# Designing a minibinder for shikimate kinase

The target is shikimate kinase from Betaproteobacteria.

Target sequence: MSAVVVTAGARALPARAFLVGMMGAGKSTLGRALAASLGWGFADSDDEIERRTGRSVAALFDSVGERGFRLLETHIVDELTQRANVIVATGGGAILNPRTRARLNERGCVVYLHADPDALWRRTRDDTRRPLLQVAEPRQTLAAQYRMRDPLYRECAHALVDTTAHGVARATADVLTVLLARLNAPD

Starting binder: MSEEREEFFARKFREFYERSPSLRDHLDEEEFEAFIAAFINFFRKNPFGPPDDDAMLNLMEFFSAIGFNEELLKEIKEHMKELMKEYERR

This is the structural model for those sequences.
Amino acid sequence: MSAVVVTAGARALPARAFLVGMMGAGKSTLGRALAASLGWGFADSDDEIERRTGRSVAALFDSVGERGFRLLETHIVDELTQRANVIVATGGGAILNPRTRARLNERGCVVYLHADPDALWRRTRDDTRRPLLQVAEPRQTLAAQYRMRDPLYRECAHALVDTTAHGVARATADVLTVLLARLNAPD
Amino acid sequence: MSEEREEFFARKFREFYERSPSLRDHLDEEEFEAFIAAFINFFRKNPFGPPDDDAMLNLMEFFSAIGFNEELLKEIKEHMKELMKEYERR
């Protein structure tokens, strides 16, 4: 797979970018670097939920269940994606809601930060804070999530940037190139 | 919380949704079902037992903190107070 795959067309998109992809794809790290380069704001939807509620994502899953968490997530992503000049790193499951996919696609440039399941596993296997790693077979669970979600990320995205073989700096440059090409509309 | 009690509250919330245009304007059917699921999960995990005013206020604080419409949350809270009284009467 090439490092960059772009949906056809050069039509200008609103001055916002949204990063979608699996846990371990580098959304928050790359998103912060991208925002700094553009002079834009940065938000991570999971961080914002945690900041506002005072609870970790894991604690929220426990108290309100996954469906309850997805309701909170859908609302916060709707708010964040309406901000001017923003990079939003979305939680890995945010695209499960089809209304969220439509909102992301309409409101900004959606970039799927893709990595092969093996690369995702290598990047996350030592992270003791991830609930996925607290299951009987975490590698298989990650692979199953990838198979289910990868088509949804591809459907939602205007561009795919593969991060399997390249570091954050190269991926950030690739994403910036895509964004500048698609955000090049006169005010 | 017993399965019978969960079914009582789920049914009552669905009836409330059907008769509240304000609620339907803010949350579609899938979103409201997610709220019902959150309610049920929260009260299963509540260390103080079945639903009461304090527990429900705590649940509503998560939605308020995320920025859900305050008049919507007020309407839900008032309905829950009535449901709690109805359930206590049996």

Every structure and every change in binding here comes from prediction rather than measurement.

## E33->M/F35->L

Consider E33->M/F35->L in the starting binder, our working design. Does it raise, lower, or preserve binding? It lowers predicted binding sharply. Binder residues E33 and F35, in helix 3, only graze target R67 and L71, yet the variant has no reliable bound pose. Such faint contacts do not explain the loss.

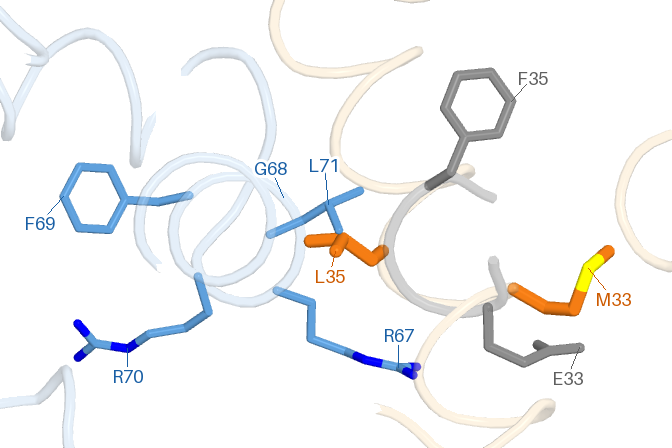
E33->M/F35->L overlaid on the earlier pose near target R67 and L71, with old side chains gray, new ones orange and target residues blue. Each close-up shows one of several predicted models, with close polar atoms joined by dashes; the text goes by what most predictions agree on, which may be fewer bonds.

## E31->H/N41->F

Could E31->H/N41->F boost affinity? No, it is predicted to reduce it greatly. Binder E31 forms a salt bridge with target R99, and binder N41 hydrogen-bonds to the target backbone at D62 and S63. No convincing complex emerges, perhaps because histidine lacks the negative charge and phenylalanine the polar group.

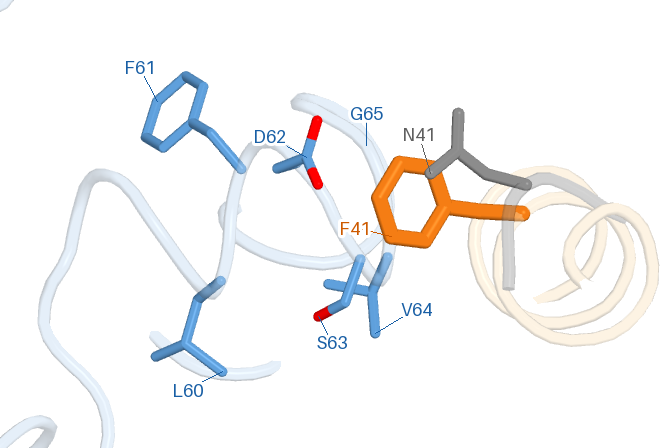
N41->F overlaid on the earlier pose, beside target D62 through G65.

## A38->W/A65->Q

Would A38->W/A65->Q outcompete the working design? No, it is expected to lose badly. The binder's alanines fit against the target, A38 at V64 and A65 at R52 and T53. The variant cannot be placed with confidence; added bulk may be responsible, particularly the tryptophan's.

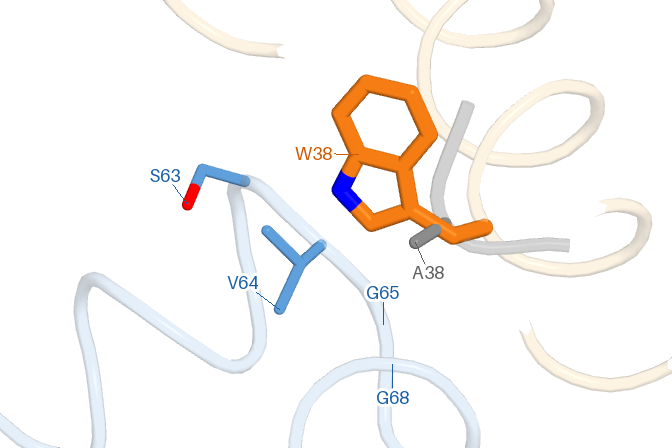
A38->W beside target S63, V64, G65 and G68.

## K45->H/F63->V

Could K45->H/F63->V weaken the interaction? Yes, predicted binding drops steeply. Binder H45 loses lysine's salt bridge to target D62, while the short valine cannot reach target L71 and L72 as F63 does. Binder F62 also leaves target T53, R55 and L60, and new contacts elsewhere apparently fail to compensate.

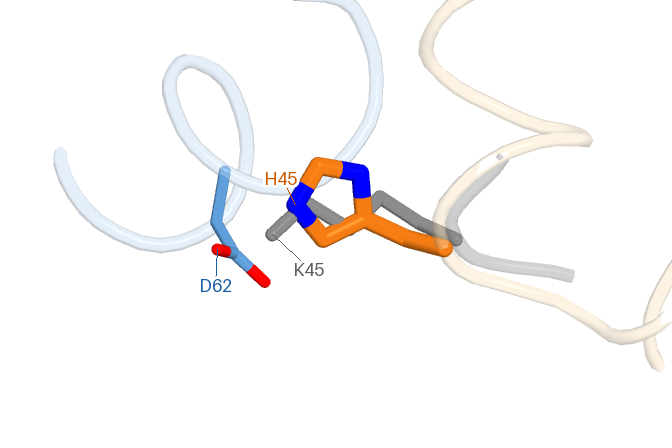
K45->H beside target D62.

## E30->K/F63->D

What does E30->K/F63->D do to binding? It is predicted to lower it severely, leaving the pose uncertain. Binder E30 only brushes target R67, though a lysine there could repel it. Aspartate, meanwhile, replaces a ring lying against target L71 and L72, probably a poor setting for a charge.

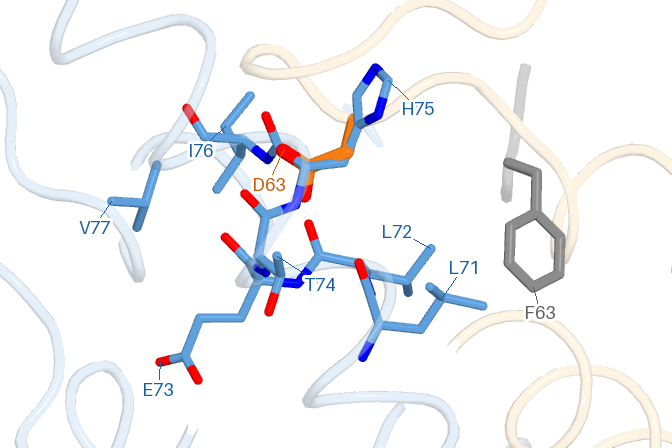
F63->D overlaid on the earlier pose, near target L71, L72 and H75.

## F35->A/A65->G

Could F35->A/A65->G strengthen binding? No, modelled binding is far weaker, with no dependable pose. Glycine removes the methyl group that meets target R52 and T53 and may loosen binder helix 4. Binder F35 hardly reaches the target, so its ring may instead support the fold.

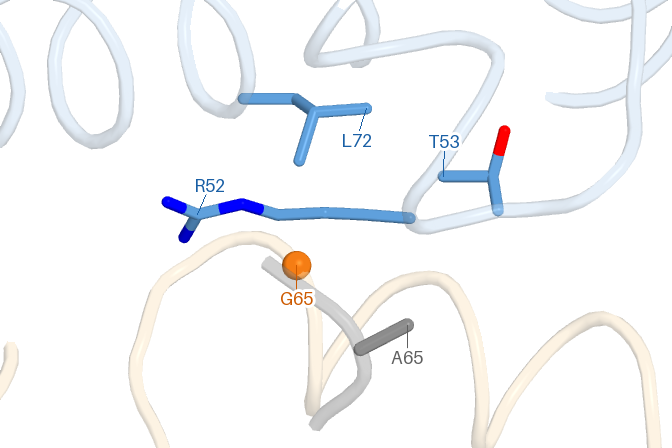
A65->G beside target R52, T53 and L72.

## A34->G/F68->Y

Would A34->G/F68->Y beat the working design? No, it is predicted to fall far behind. Tyrosine keeps phenylalanine's contacts with target L71 and H75, but glycine gives up alanine's snug fit against L71. Binder I66 also loses target I49 and T53, suggesting a looser interface overall.

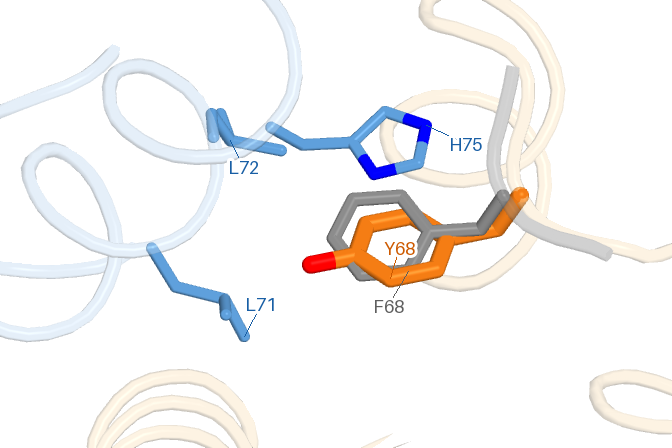
F68->Y beside target L71, L72 and H75.

## R44->K/F68->M

Could R44->K/F68->M weaken binding? Yes, the computed loss is large, and no clear pose remains. Binder R44 has no lasting target contact, whereas F68 rests on target L71 and H75. Trading a flat ring for a flexible chain is the likelier cause, though the pairing leaves that unproven.

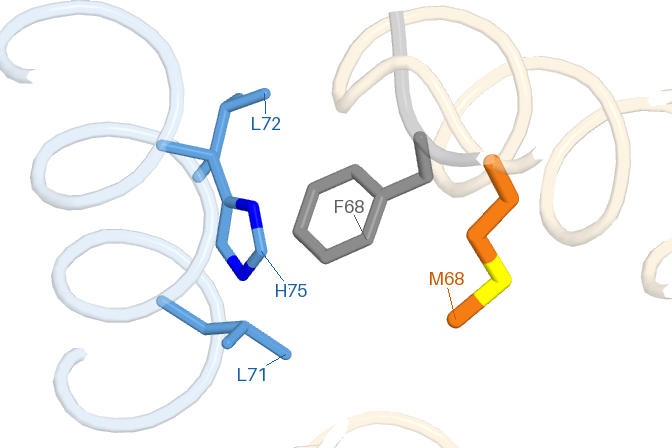
F68->M beside target L71, L72 and H75.

## A38->R/L59->N

Consider A38->R/L59->N. Does binding rise, fall, or hold? It falls steeply in the prediction, which settles on no pose. Binder A38 sits against target V64, and binder L59 skims it. A long charged chain and a polar amide may both suit that nonpolar spot poorly.

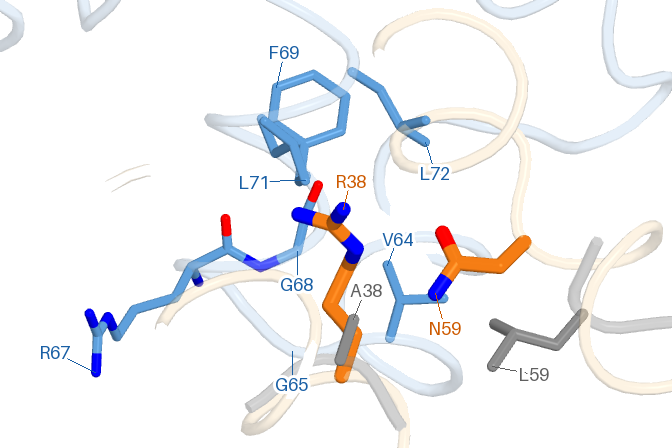
A38->R/L59->N overlaid on the earlier pose, near target V64, G68 and L72.

## A37->E/F63->L

Could A37->E/F63->L improve affinity? No, predicted affinity is much lower. Binder A37 touches target R67, so glutamate might offer a salt bridge, but no trustworthy pose supports one. Leucine, although hydrophobic, may fill the space beside target L71 and L72 less well than phenylalanine.

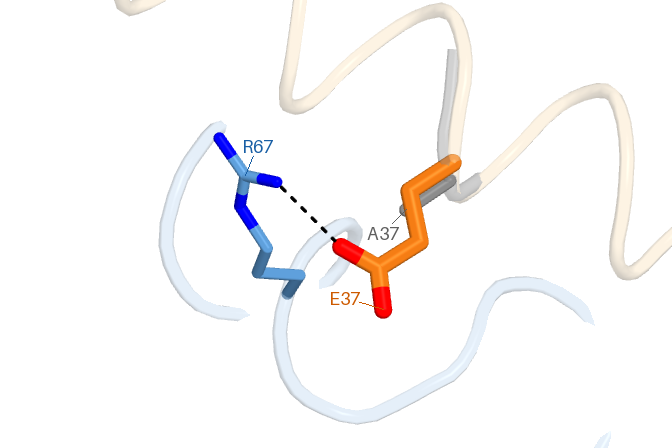
A37->E beside target R67.

## A34->D/F68->M

Would A34->D/F68->M outcompete the working design? No, it is expected to lose. Binder D34 keeps alanine's contact with target L71 and adds a salt bridge to R67. However, methionine lets go of target L71 and H75, and binder F63 loses target L72. The lost packing plausibly outweighs the new polar contacts.

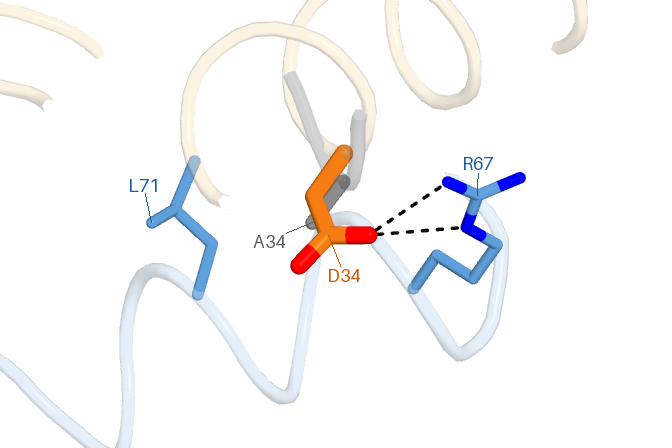
A34->D beside target R67 and L71.

## A34->G/A65->L

Could A34->G/A65->L weaken the interaction? Yes, it is predicted to weaken greatly, with no credible pose. Glycine again removes a methyl group from beside target L71 and may destabilize the binder helix, while branched leucine may fit awkwardly against target R52 and T53.

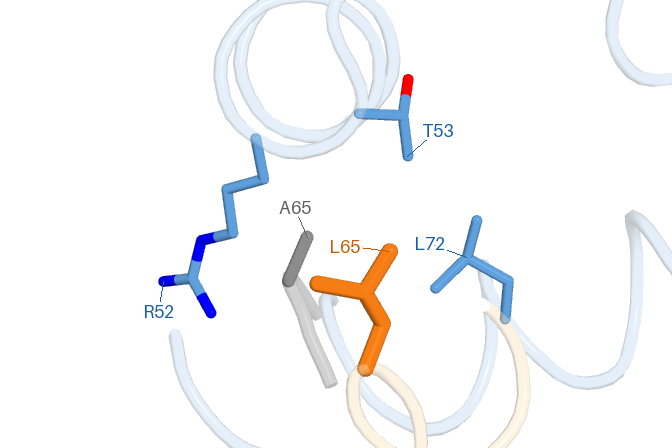
A65->L beside target R52, T53 and L72.

## E33->Y/F62->W

Take E33->Y/F62->W. Does it raise, lower, or preserve binding? It lowers modelled binding sharply. Tyrosine, like glutamate, only grazes target R67. Tryptophan retains phenylalanine's contacts with target T53, R55, L60 and V64 and adds S63. Binder I66 loses a backbone hydrogen bond with target R52, but that hardly explains so large a drop.

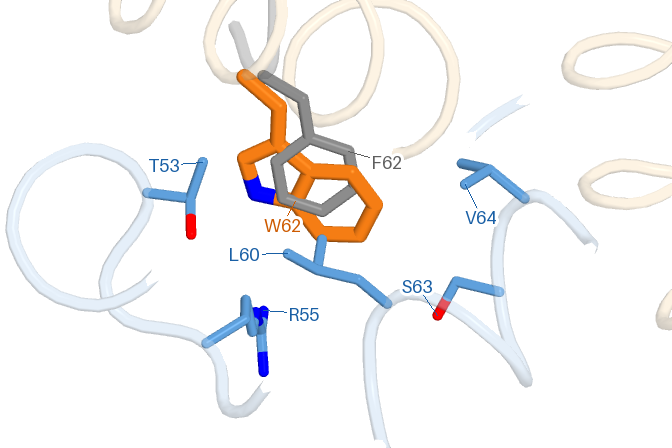
F62->W among target T53, R55, L60, S63 and V64.

## F42->H/K45->H

Could F42->H/K45->H boost binding? No, a large reduction is predicted, and the pose becomes unreliable. Binder F42 lies against target S63, their backbones hydrogen-bonded, and binder K45 pairs with target D62. Histidine, polar and mostly uncharged, probably substitutes poorly for either the hydrophobic ring or the positive charge.

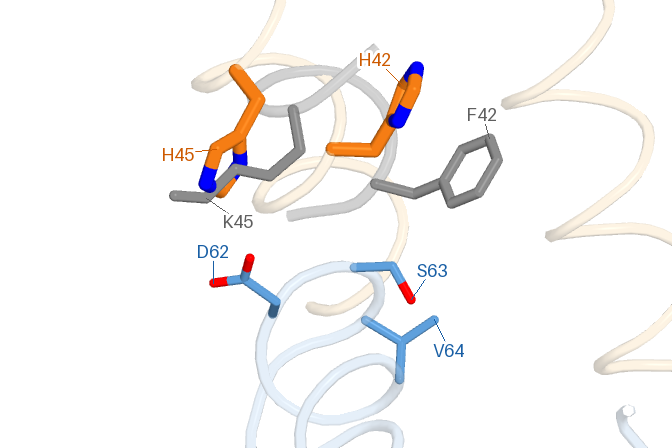
F42->H/K45->H beside target D62, S63 and V64.

## N41->H/A65->Q

Would N41->H/A65->Q outcompete the working design? Plausibly not; predictions have them evenly matched, so the starting binder stays. Like asparagine, binder H41 hydrogen-bonds to the target backbone, now at F61, D62 and G65. Glutamine keeps alanine's contacts with target R52 and T53, which points toward tryptophan as the trouble in A38->W/A65->Q.

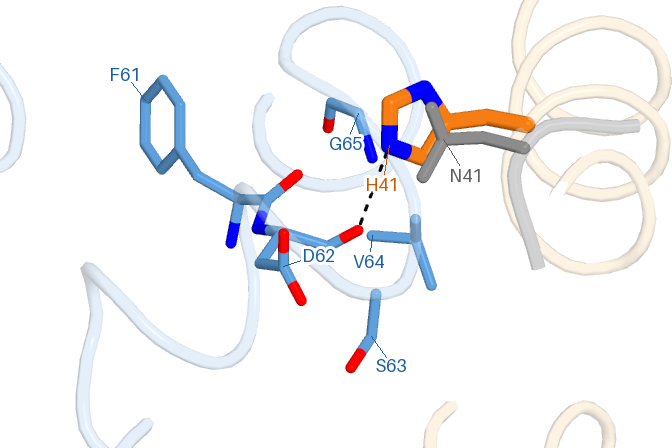
N41->H beside target F61 through G65.

## N46->F/I66->M

Could N46->F/I66->M weaken the interaction? Unlikely; it is predicted to strengthen it, and both swaps join the working design. Binder position 46 makes no stable target contact either way. Methionine keeps target L72 and H75, gains L71, and gives up I49, R52, T53 and I76.

Elsewhere, binder L27 meets target L71, binder E30 forms a salt bridge with target R99, and binder E31 hydrogen-bonds to target H75. Flexible methionine may let the binder settle differently, though neither swap is tested alone.

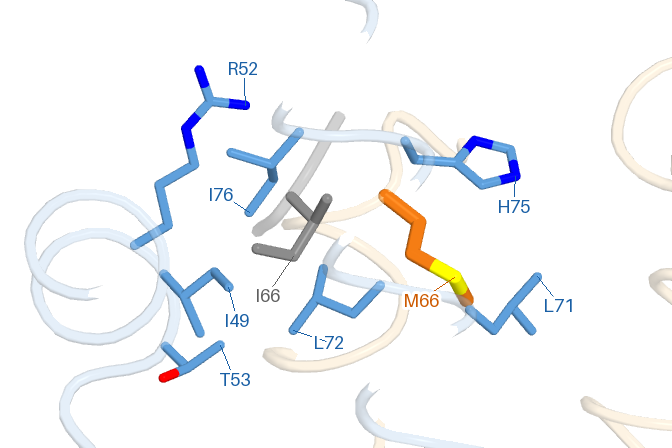
I66->M among target I49, R52, T53, L71, L72, H75 and I76.

## A34->D/F62->Y

Consider A34->D/F62->Y in this new working design. Does binding rise, fall, or hold? Predicted binding rises, and both swaps are kept. Aspartate again adds a salt bridge to target R67 while touching L71. Tyrosine preserves the ring's current contacts with target V64, G68 and L72 and adds a hydrogen bond to the G68 backbone. Together these gains seem to outweigh binder E31's lost salt bridge with target R99.

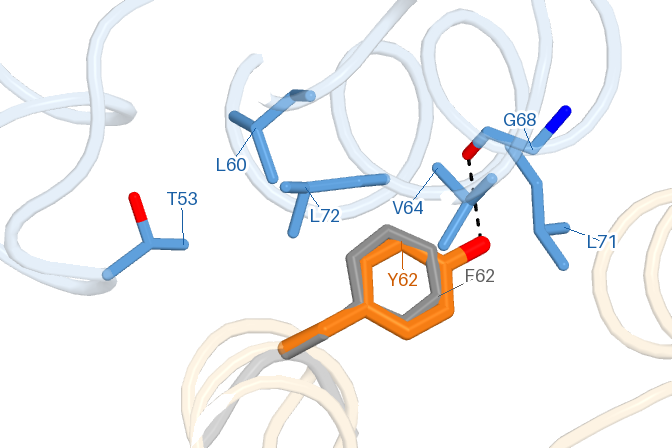
F62->Y near target V64, G68 and L72.

## What this target wants

The best design by prediction carries A34->D/N46->F/F62->Y/I66->M.

Final sequence: MSEEREEFFARKFREFYERSPSLRDHLDEEEFEDFIAAFINFFRKFPFGPPDDDAMLNLMEYFSAMGFNEELLKEIKEHMKELMKEYERR

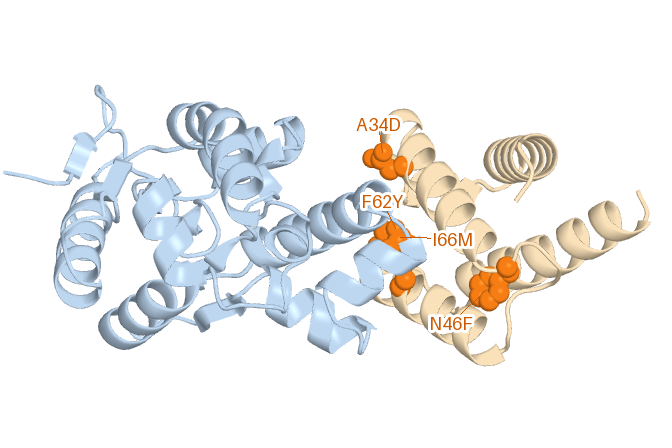
The final complex, with the target pale blue, the binder pale orange and the changed side chains as orange spheres.

The predictions favor hydrophobic cover for target V64, L71 and L72, supplied by binder Y62 and M66 with help from L27. Around it they favor complementary charges: binder D34 for target R67, binder D28 and E30 for target R99, and binder K45 for target D62. Exposed target backbone suits hydrogen-bonding side chains, such as tyrosine at binder position 62 and asparagine or histidine at 41.

They also favor keeping binder A37 and A38 small, and retaining F35, F42, F63 and F68, although not all of these contact the target in the final complex. They disfavor designs with glycine in the interface helices, tryptophan at 38 or 62, or histidine at 45. Because every swap comes paired with another, each preference remains an inference.